Mutating an antibody Fv against a bacterial cytoplasmic protein

The starting design was an antibody Fv that lay across a helix and a neighbouring strand of its target, a bacterial cytoplasmic protein. None of these binders was made or assayed, and all structures and binding effects are predictions.

Target sequence: MIVGVARAELSLPGARGLKDKRRLVKSLVERAQHRFRVSAAEIDHHDTWRRAAVGFACVSTSTRHAHEILSEIAGFVERQDEIVLMDFQVEIR

Starting design: VH: QVQLQQSGPEVVKPGASVKMSCKASGYSSTVNIIHWVRQKPGQGLDWIGYIKPSNGKTDYDEKFKGKATLTSDTSTSTAYMELSSLRSEDTAVYYCARNKYANIEVNFFEYWGQGTLVTVSS VL: DIVMTQSPDSLAVSLGERVTMNCKSSQSVQYGDDDSYLLAWYQQKPGQSPKLLIYWADTLDSGVPDRFSGSGSGTDFTLTISSVQAEDVAVYYCQQSAGPPTFGGGTKLEIK

Computed backbone of the complex, before any changes:
Amino acid sequence: MIVGVARAELSLPGARGLKDKRRLVKSLVERAQHRFRVSAAEIDHHDTWRRAAVGFACVSTSTRHAHEILSEIAGFVERQDEIVLMDFQVEIR
Amino acid sequence: QVQLQQSGPEVVKPGASVKMSCKASGYSSTVNIIHWVRQKPGQGLDWIGYIKPSNGKTDYDEKFKGKATLTSDTSTSTAYMELSSLRSEDTAVYYCARNKYANIEVNFFEYWGQGTLVTVSS
Amino acid sequence: DIVMTQSPDSLAVSLGERVTMNCKSSQSVQYGDDDSYLLAWYQQKPGQSPKLLIYWADTLDSGVPDRFSGSGSGTDFTLTISSVQAEDVAVYYCQQSAGPPTFGGGTKLEIK
């Protein structure tokens, strides 16, 4: 069993308050979960309105497949309006 | 489909610097790690370094530290490489290439520019 | 740095022949604990930029003809062309990504 995990560090330069940030992050998380069938959640910076950290996890039988899923998620996050991907760290177990 | 369009050939004298460009176009061009690769006449391929345009992070092969400087402009989807203190042995074709994946851990060069010939003549 | 050694340096074959060429790394290019290897093959035709053929040692890139195949594990890898065509005249490079990227010296394929 292969588990792929990733941590995305996000900047939200246009967020106008904590409620606005939470809406943007929730939308991102839900769309990623739906599109990629992965586990996802906001995992840090909960009280900061222009930053977020989002975690992703997938299960696979192949290290290369896990990496490819997480790489596609990175591309998806990079394409989102109002969100800037600052860092994306991958770990395969 | 992604395309990488590089700037035209350069002929320069020893000691000069050149700055070349690599413009990405096509669908999904906003997320890319851009690598640079040197090929001297009749020789193989040498990795120079990379830039991640979204955050400006760079890294270089040891032999190109101090020689090459990588920058980018995300508003124009263009990566740049500047080569300084050029010598005749720096005469080569310089390629840009897009990483297949959005993270730097795994580096396969999926799309290549057409190359920029730099000729350093004494 | 991981040194990539290719053999032979060149070969000449007839159209339709099967060709194999080899690539050896100075250390393992395994990613994780399974059969995932950080190895790619590129084709560079005369006057052209390199083109990705194979990644993960054995996965064909999109649009690459199925006469090309990759195999191997650990430190020893092979590119095979099952039936050489005229358009396959090129230099072939292997490349590892287990450390800072390095390329083999290339194998030049010619048609006799």
């Amino acid at each position: 069993m292969i588990v792929g995990v990733a941590r995305a560090e996000l900047s939200l330069p246009g967020a106008r308050g904590l409620k606005d940030k939470r809406r943007l992050v929730k939308s991102l998380v839900e769309r990623a979960q739906h599109r990629f069938r992965v586990s996802a959640a906001e995992i840090d910076h909960h009280d900061t309105w222009r930053r977020a950290a989002v975690g992703f996890a997938c299960v696979s039988t192949s290290t290369r497949h896990a990496h490819e899923i997480l790489s596609e998620i990175a591309g998806f996050v990079e394409r989102q309006d109002e969100i800037v991907l600052m860092d994306f760290q991958v770990e395969i177990r | 489909q992604v395309q990488l369009q590089q700037s035209g050939p350069e002929v320069v004298k020893p000691g000069a610097s050149v700055k070349m460009s690599c413009k990405a176009s096509g669908y999904s061009s906003t997320v890319n790690i851009i690598h640079w690769v040197r090929q001297k006449p009749g020789q193989g391929l040498d990795w120079i370094g990379y830039i991640k345009p979204s955050n400006g992070k760079t890294d270089y092969d040891e032999k190109f530290k101090g020689k090459a400087t990588l920058t980018s402009d995300t508003s124009t989807s263009t990566a740049y490489m500047e080569l300084s203190s050029l010598r005749s042995e720096d005469t080569a074709v310089y390629y840009c290439a897009r990483n297949k994946y959005a993270n730097i851990e795994v580096n396969f060069f999926e799309y290549w520019g057409q190359g920029t010939l730099v000729t350093v003549s004494s | 740095d991981i040194v990539m050694t290719q053999s032979p340096d060149s070969l000449a074959v007839s159209l339709g022949e099967r060709v194999t060429m080899n690539c050896k790394s100075s250390q393992s290019v395994q990613y994780g604990d399974d059969d995932s290897y950080l190895l790619a093959w590129y084709q560079q035709k005369p006057g052209q930029s390199p083109k990705l053929l194979i990644y993960w040692a054995d996965t064909l890139d999109s649009g690459v003809p199925d006469r090309f195949s990759g195999s191997g594990s650990g430190t020893d890898f092979t590119l095979t062309i099952s039936s050489v065509q005229a358009e396959d005249v090129a230099v072939y490079y292997c490349q590892q990504s287990a450390g800072p990227p390095t390329f083999g010296g290339g194998t030049k394929l010619e048609i006799k």

Binder residues are marked HC (heavy chain) or LC (light chain) and numbered sequentially along each chain; unmarked residues belong to the target. In CDR-H3, HC Y101 rested on H67, E68 and S71 of the helix. The light chain gathered around T63 and R64 at one end of that helix, while HC K52 and HC S54 in CDR-H2 reached E78 at the other.

1. The first variant was LC Y31T + LC T59D. The CDR-L1 tyrosine had lain against T63, H67 and I92, and the CDR-L2 threonine had hydrogen-bonded to R64. The pair was expected to enhance affinity and became the working design. LC T31 kept only T63, LC D59 formed a salt bridge with R64, and HC S29 gained a hydrogen bond to E78. The new charge pairing may have outweighed repulsion from nearby E68.

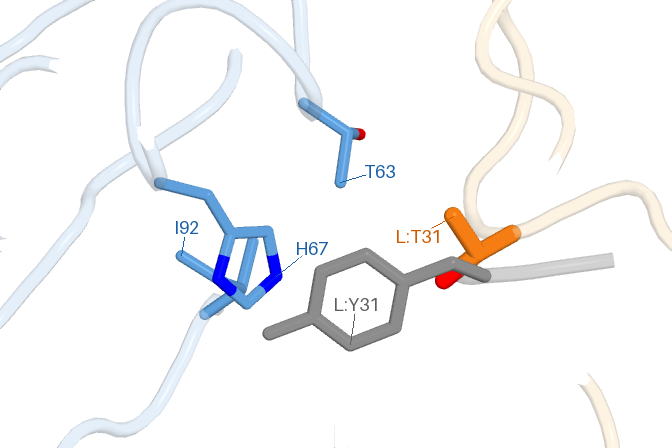
LC Y31T beside T63, H67 and I92, with the old side chain gray, the new one orange and target residues blue. The close-ups each come from a single predicted structure, whose polar contacts are dashed; the discussion ignores those that don't recur across predictions.

2. HC V31I + HC Y101N changed a CDR-H1 valine touching L85 and D87 and the tyrosine now resting on E68 and S71. Predicted affinity hardly moved, so the working design stood. The isoleucine added E78 and M86, and the asparagine hydrogen-bonded to S71, but losses elsewhere at F88 and V90 perhaps offset these gains.

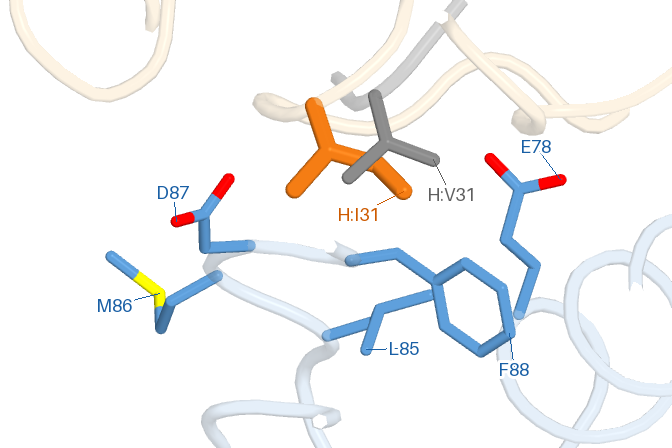
HC V31I with E78 and L85 through F88.

3. In CDR-L1, LC D35T + LC S36Y replaced two residues that made backbone-mediated hydrogen bonds with R64. This was expected to reduce affinity sharply and was dropped. The variant could not be placed reliably on the target, so crowding by the tyrosine was only a possible cause.

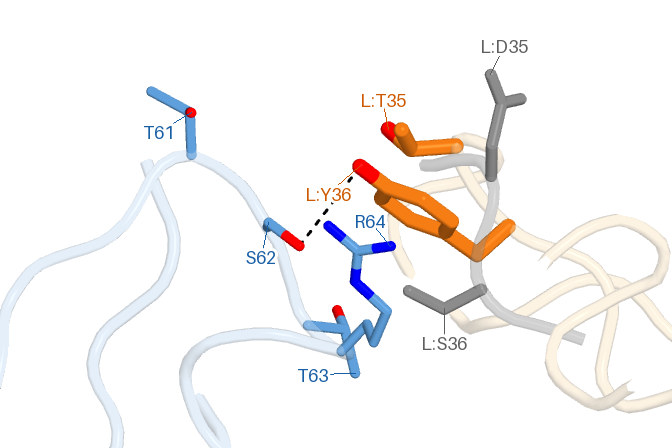
LC D35T + LC S36Y near T61 through R64.

4. HC N103S shortened a CDR-H3 residue lying against V90. Expected to enhance affinity, it joined the working design. The serine still touched V90, and HC S29 lost its packing against E78, so the contacts did not explain the gain.

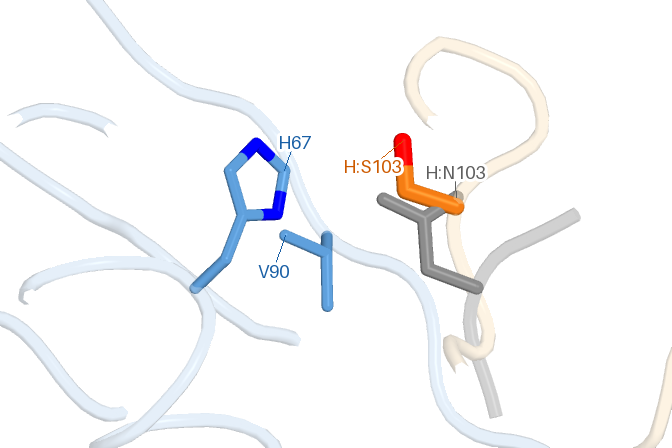
HC N103S beside H67 and V90.

5. Next came HC A102P + LC S36E, at an alanine touching F88 and a serine bonded to the R64 backbone. Together they were expected to enhance affinity, and both were kept. The proline met S71 as well as F88, while the glutamate hydrogen-bonded to S62 and formed a salt bridge with R64. A stiffer CDR-H3, better charge pairing or both may have helped.

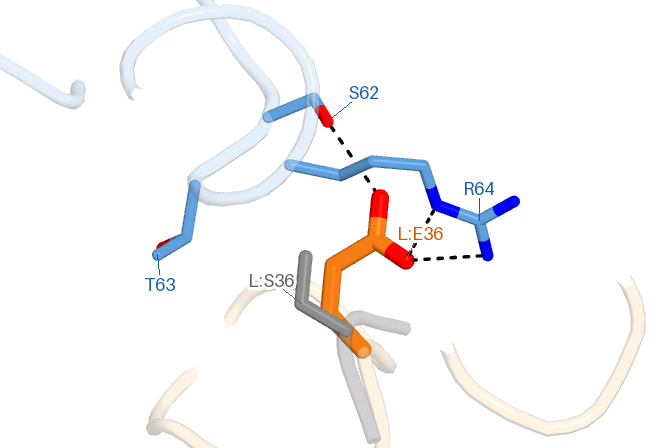
LC S36E with S62, T63 and R64.

6. HC E105D + LC D58Q altered a CDR-H3 glutamate that grazed H67, V90, E91 and I92, and a CDR-L2 aspartate salt-bridged to R64. The variant was expected to reduce affinity and was set aside. HC D105 only brushed H67, the neutral glutamine lost the bridge, and LC T31 and LC D34 let go of T63. A looser light-chain grip was the likely cost.

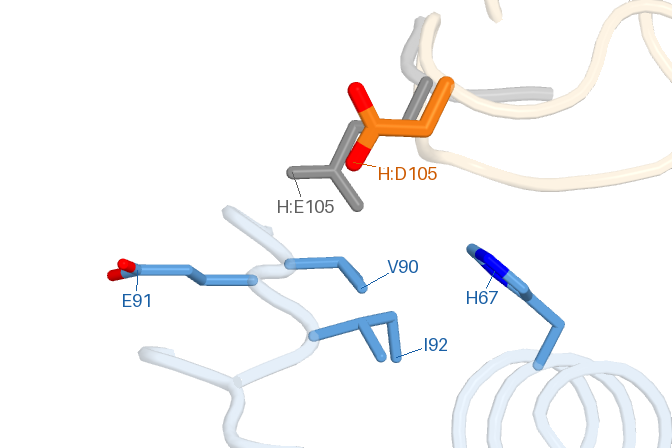
HC E105D near H67, V90, E91 and I92.

7. HC T30N + LC E36T replaced a CDR-H1 threonine bonded to E78 and the L85 backbone, and the glutamate holding S62 and R64. Neither was kept, since the combination was expected to reduce affinity. The asparagine merely grazed L85 and the new threonine leaned on T63, so lost polar contacts at either site could have been responsible.

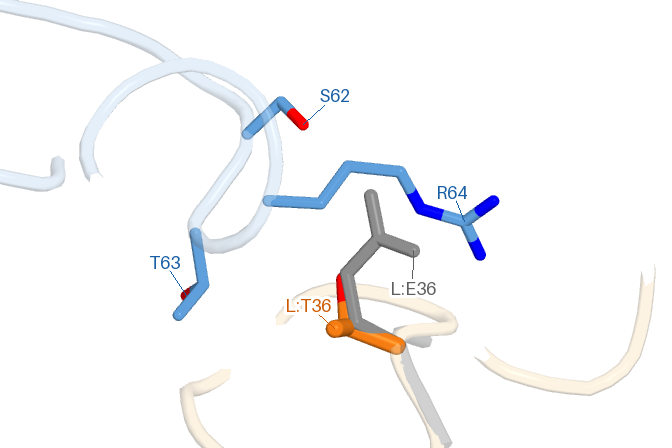
LC E36T beside S62, T63 and R64.

8. HC S54L + HC Y101L put leucines in place of a serine now bonded to D87 and the central tyrosine bonded to E68. A large reduction in affinity was expected, and the variant was discarded. HC L54 touched M86, while HC L101 retained only H67. Leucine cannot replace those side-chain hydrogen bonds, which probably left both target acids poorly matched.

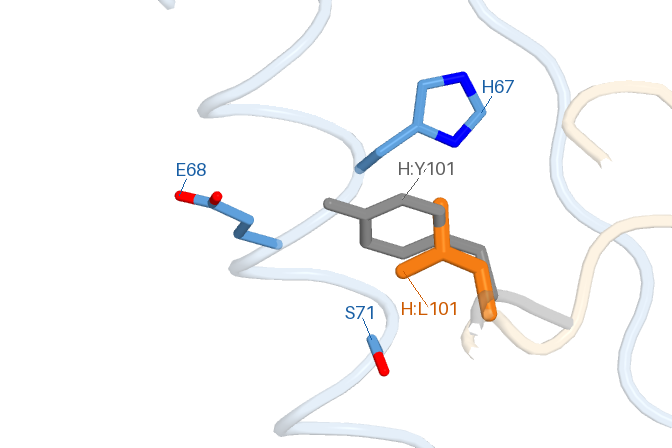
HC Y101L with H67, E68 and S71.

9. HC S29N + HC Y101F changed residues hydrogen-bonded to E78 and E68, respectively. These mutations were expected to reduce affinity and were not adopted. The asparagine scarcely reached E78. Phenylalanine preserved the packing on H67, E68 and S71 but lacked the bonding hydroxyl, suggesting that one or both hydrogen bonds mattered.

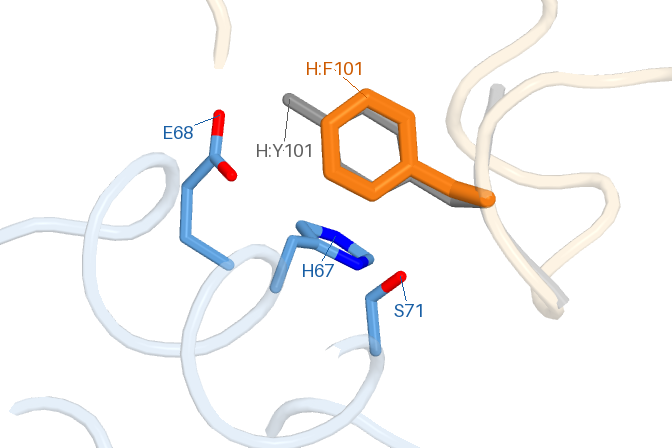
HC Y101F beside H67, E68 and S71.

10. HC Y101W + LC D34K enlarged the ring on the helix and reversed the charge of a CDR-L1 aspartate bonded to T63. Expected to reduce affinity greatly, the pair was rejected. Tryptophan bonded to the H67 backbone instead of E68, lysine left T63 for T61, and LC E36 lost its salt bridge. A positive charge near R64 may have unsettled that loop.

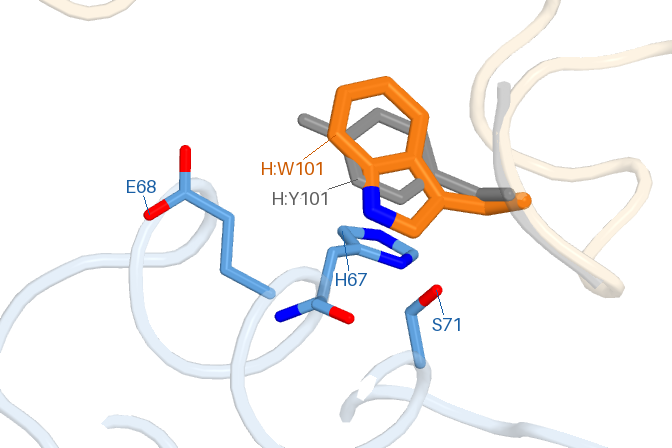
HC Y101W against H67, E68 and S71.

11. HC S29L + LC E36Y exchanged the serine bonded to E78 and the glutamate paired with R64. Predicted affinity fell steeply, and the working design stayed. Leucine found no lasting partner. Tyrosine still bonded to S62 and touched R64 but offered no negative charge, so weaker polar anchoring at both ends of the helix was a plausible cause.

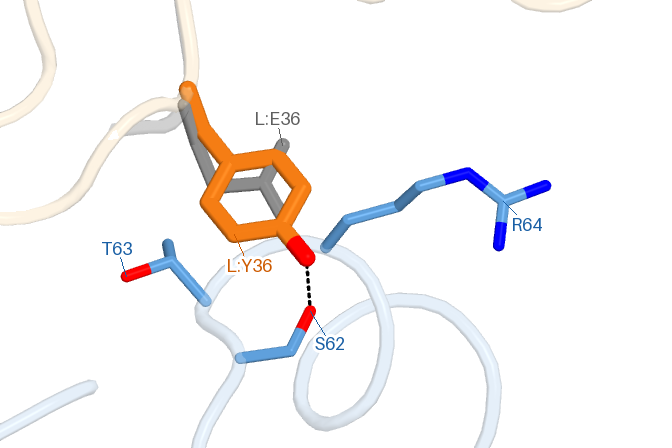
LC E36Y with S62, T63 and R64.

12. HC I34M changed a CDR-H1 residue with no persistent target contact. It was expected to leave affinity about the same and was not retained. Although HC Y27 gained contact with R79, the methionine also stayed off the target, which probably explained its small effect.

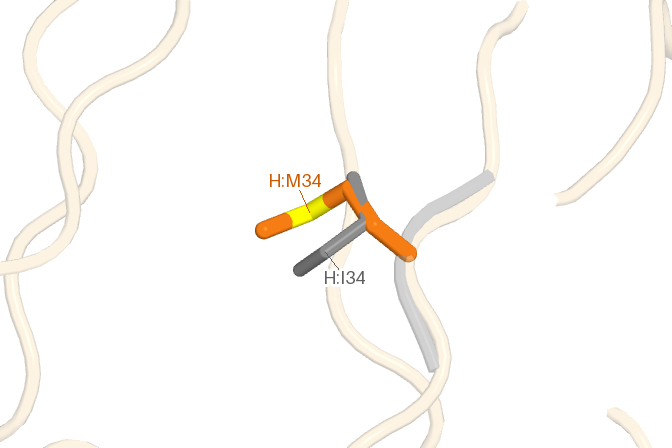
HC I34M, with no target residue close enough to draw.

13. HC S28N + HC E105R involved two peripheral residues, a CDR-H1 serine brushing E78 and the glutamate skirting H67, V90, E91 and I92. This variant was expected to enhance affinity and became the working design. The asparagine still only brushed E78, and the arginine had no stable partner. Contacts did not account for the gain, though removing a negative charge near E91 may have helped.

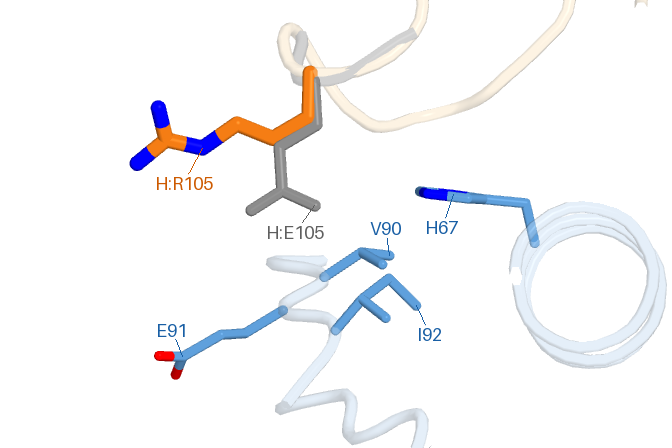
HC E105R near H67, V90, E91 and I92.

14. LC T31F + LC E36Y placed aromatic rings where threonine had touched T63 and glutamate had held S62 and R64. The pair was expected to reduce affinity severely and was dropped. No dependable binding pose emerged, perhaps because CDR-L1 had gained bulk while losing a charge.

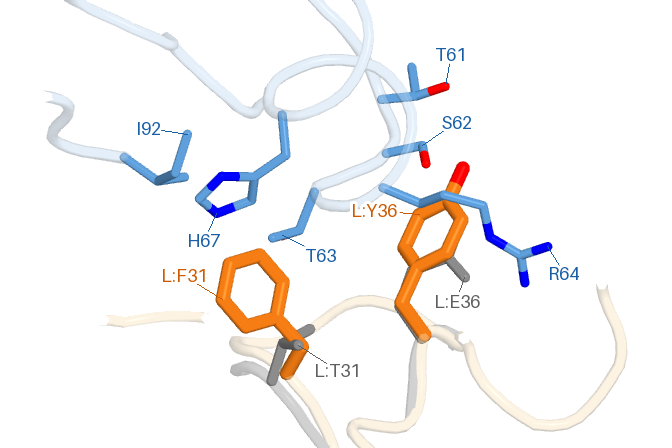
LC T31F + LC E36Y laid onto the earlier design's pose, with T61 through R64, H67 and I92.

15. HC V31I was tried alone, at a valine now touching L85, D87 and F88. No appreciable change in affinity was expected, and valine stayed. Isoleucine met the same residues, so its extra carbon apparently added little.

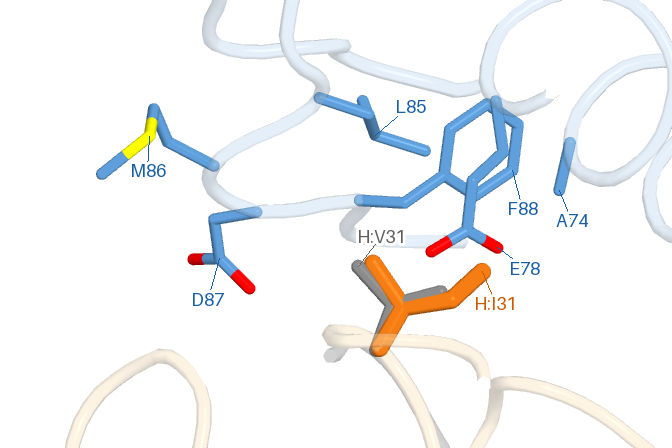
HC V31I with A74, E78 and L85 through F88.

16. HC K52F + LC E36S replaced a lysine that now held D87 and the F88 backbone, and the glutamate bridging to R64. The variant was rejected because it was expected to reduce affinity markedly. Phenylalanine only skimmed D87 and Q89, and serine bonded to the R64 backbone. Losing salt bridges on both chains probably explained the drop.

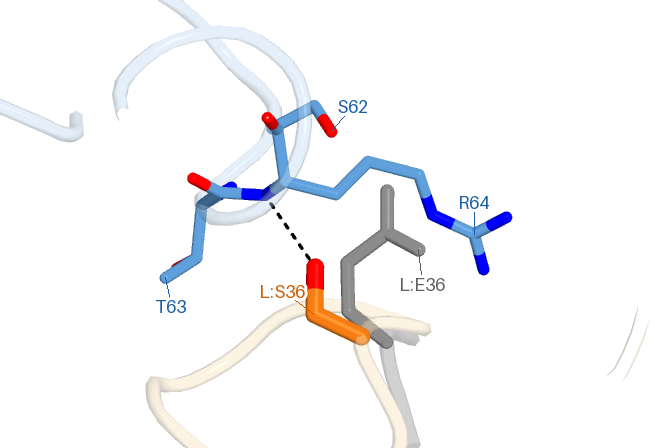
LC E36S beside S62, T63 and R64.

17. LC W56V shrank a CDR-L2 tryptophan that covered T63, R64 and H67 and bonded through its backbone to R64. This single mutation was expected to reduce affinity greatly, and tryptophan was kept. The variant had no reliable pose; presumably valine was too small to replace the broad ring.

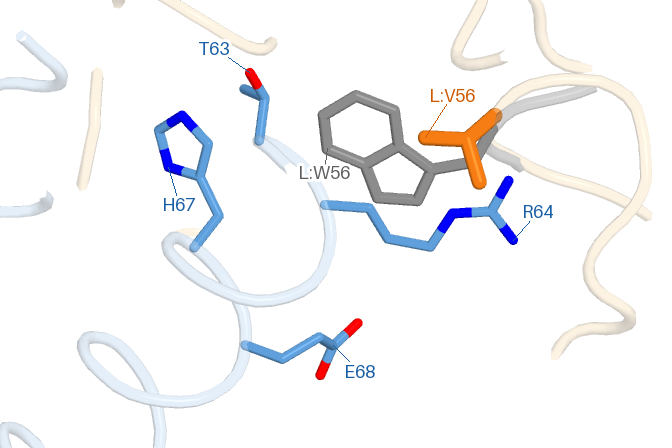
LC W56V laid onto the earlier design's pose, with T63, R64, H67 and E68.

The best design was variant 13, carrying HC S28N + HC A102P + HC N103S + HC E105R and LC Y31T + LC S36E + LC T59D. Its interface was modelled with confidence, and its mutations together were expected to enhance affinity greatly over the start.

Final design: VH: QVQLQQSGPEVVKPGASVKMSCKASGYNSTVNIIHWVRQKPGQGLDWIGYIKPSNGKTDYDEKFKGKATLTSDTSTSTAYMELSSLRSEDTAVYYCARNKYPSIRVNFFEYWGQGTLVTVSS VL: DIVMTQSPDSLAVSLGERVTMNCKSSQSVQTGDDDEYLLAWYQQKPGQSPKLLIYWADDLDSGVPDRFSGSGSGTDFTLTISSVQAEDVAVYYCQQSAGPPTFGGGTKLEIK

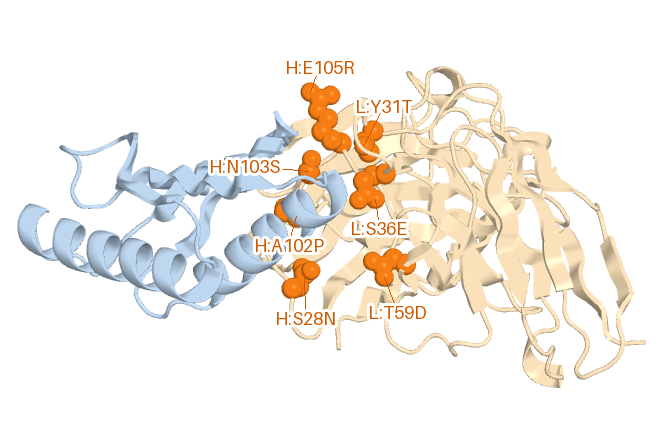
The final complex, with the target pale blue, the binder pale orange and side chains that differ from the start as orange spheres.

Against this target, the predictions favored surrounding R64 with acids at LC 36, LC 58 and LC 59, backed by the large ring of LC W56. Beside T63 they favored a compact threonine at LC 31 and a hydrogen-bonding aspartate at LC 34. At mid-helix, HC Y101 combined packing with a bond to E68, although asparagine there also seemed tolerable, and HC P102, HC S103 and HC V106 supplied compact packing. E78 and the strand were best served by hydrogen bonds from HC Y27, HC S29, HC T30 and HC S54, valine or isoleucine at HC 31, and lysine at HC 52 opposite D87.

The predictions disfavored shrinking LC W56, adding bulky rings or positive charge to CDR-L1, removing acids around R64, and trading polar partners of E68, E78 or D87 for hydrophobic side chains. Only the first of these cautions rested on an isolated mutation; the others were inferred from pairs.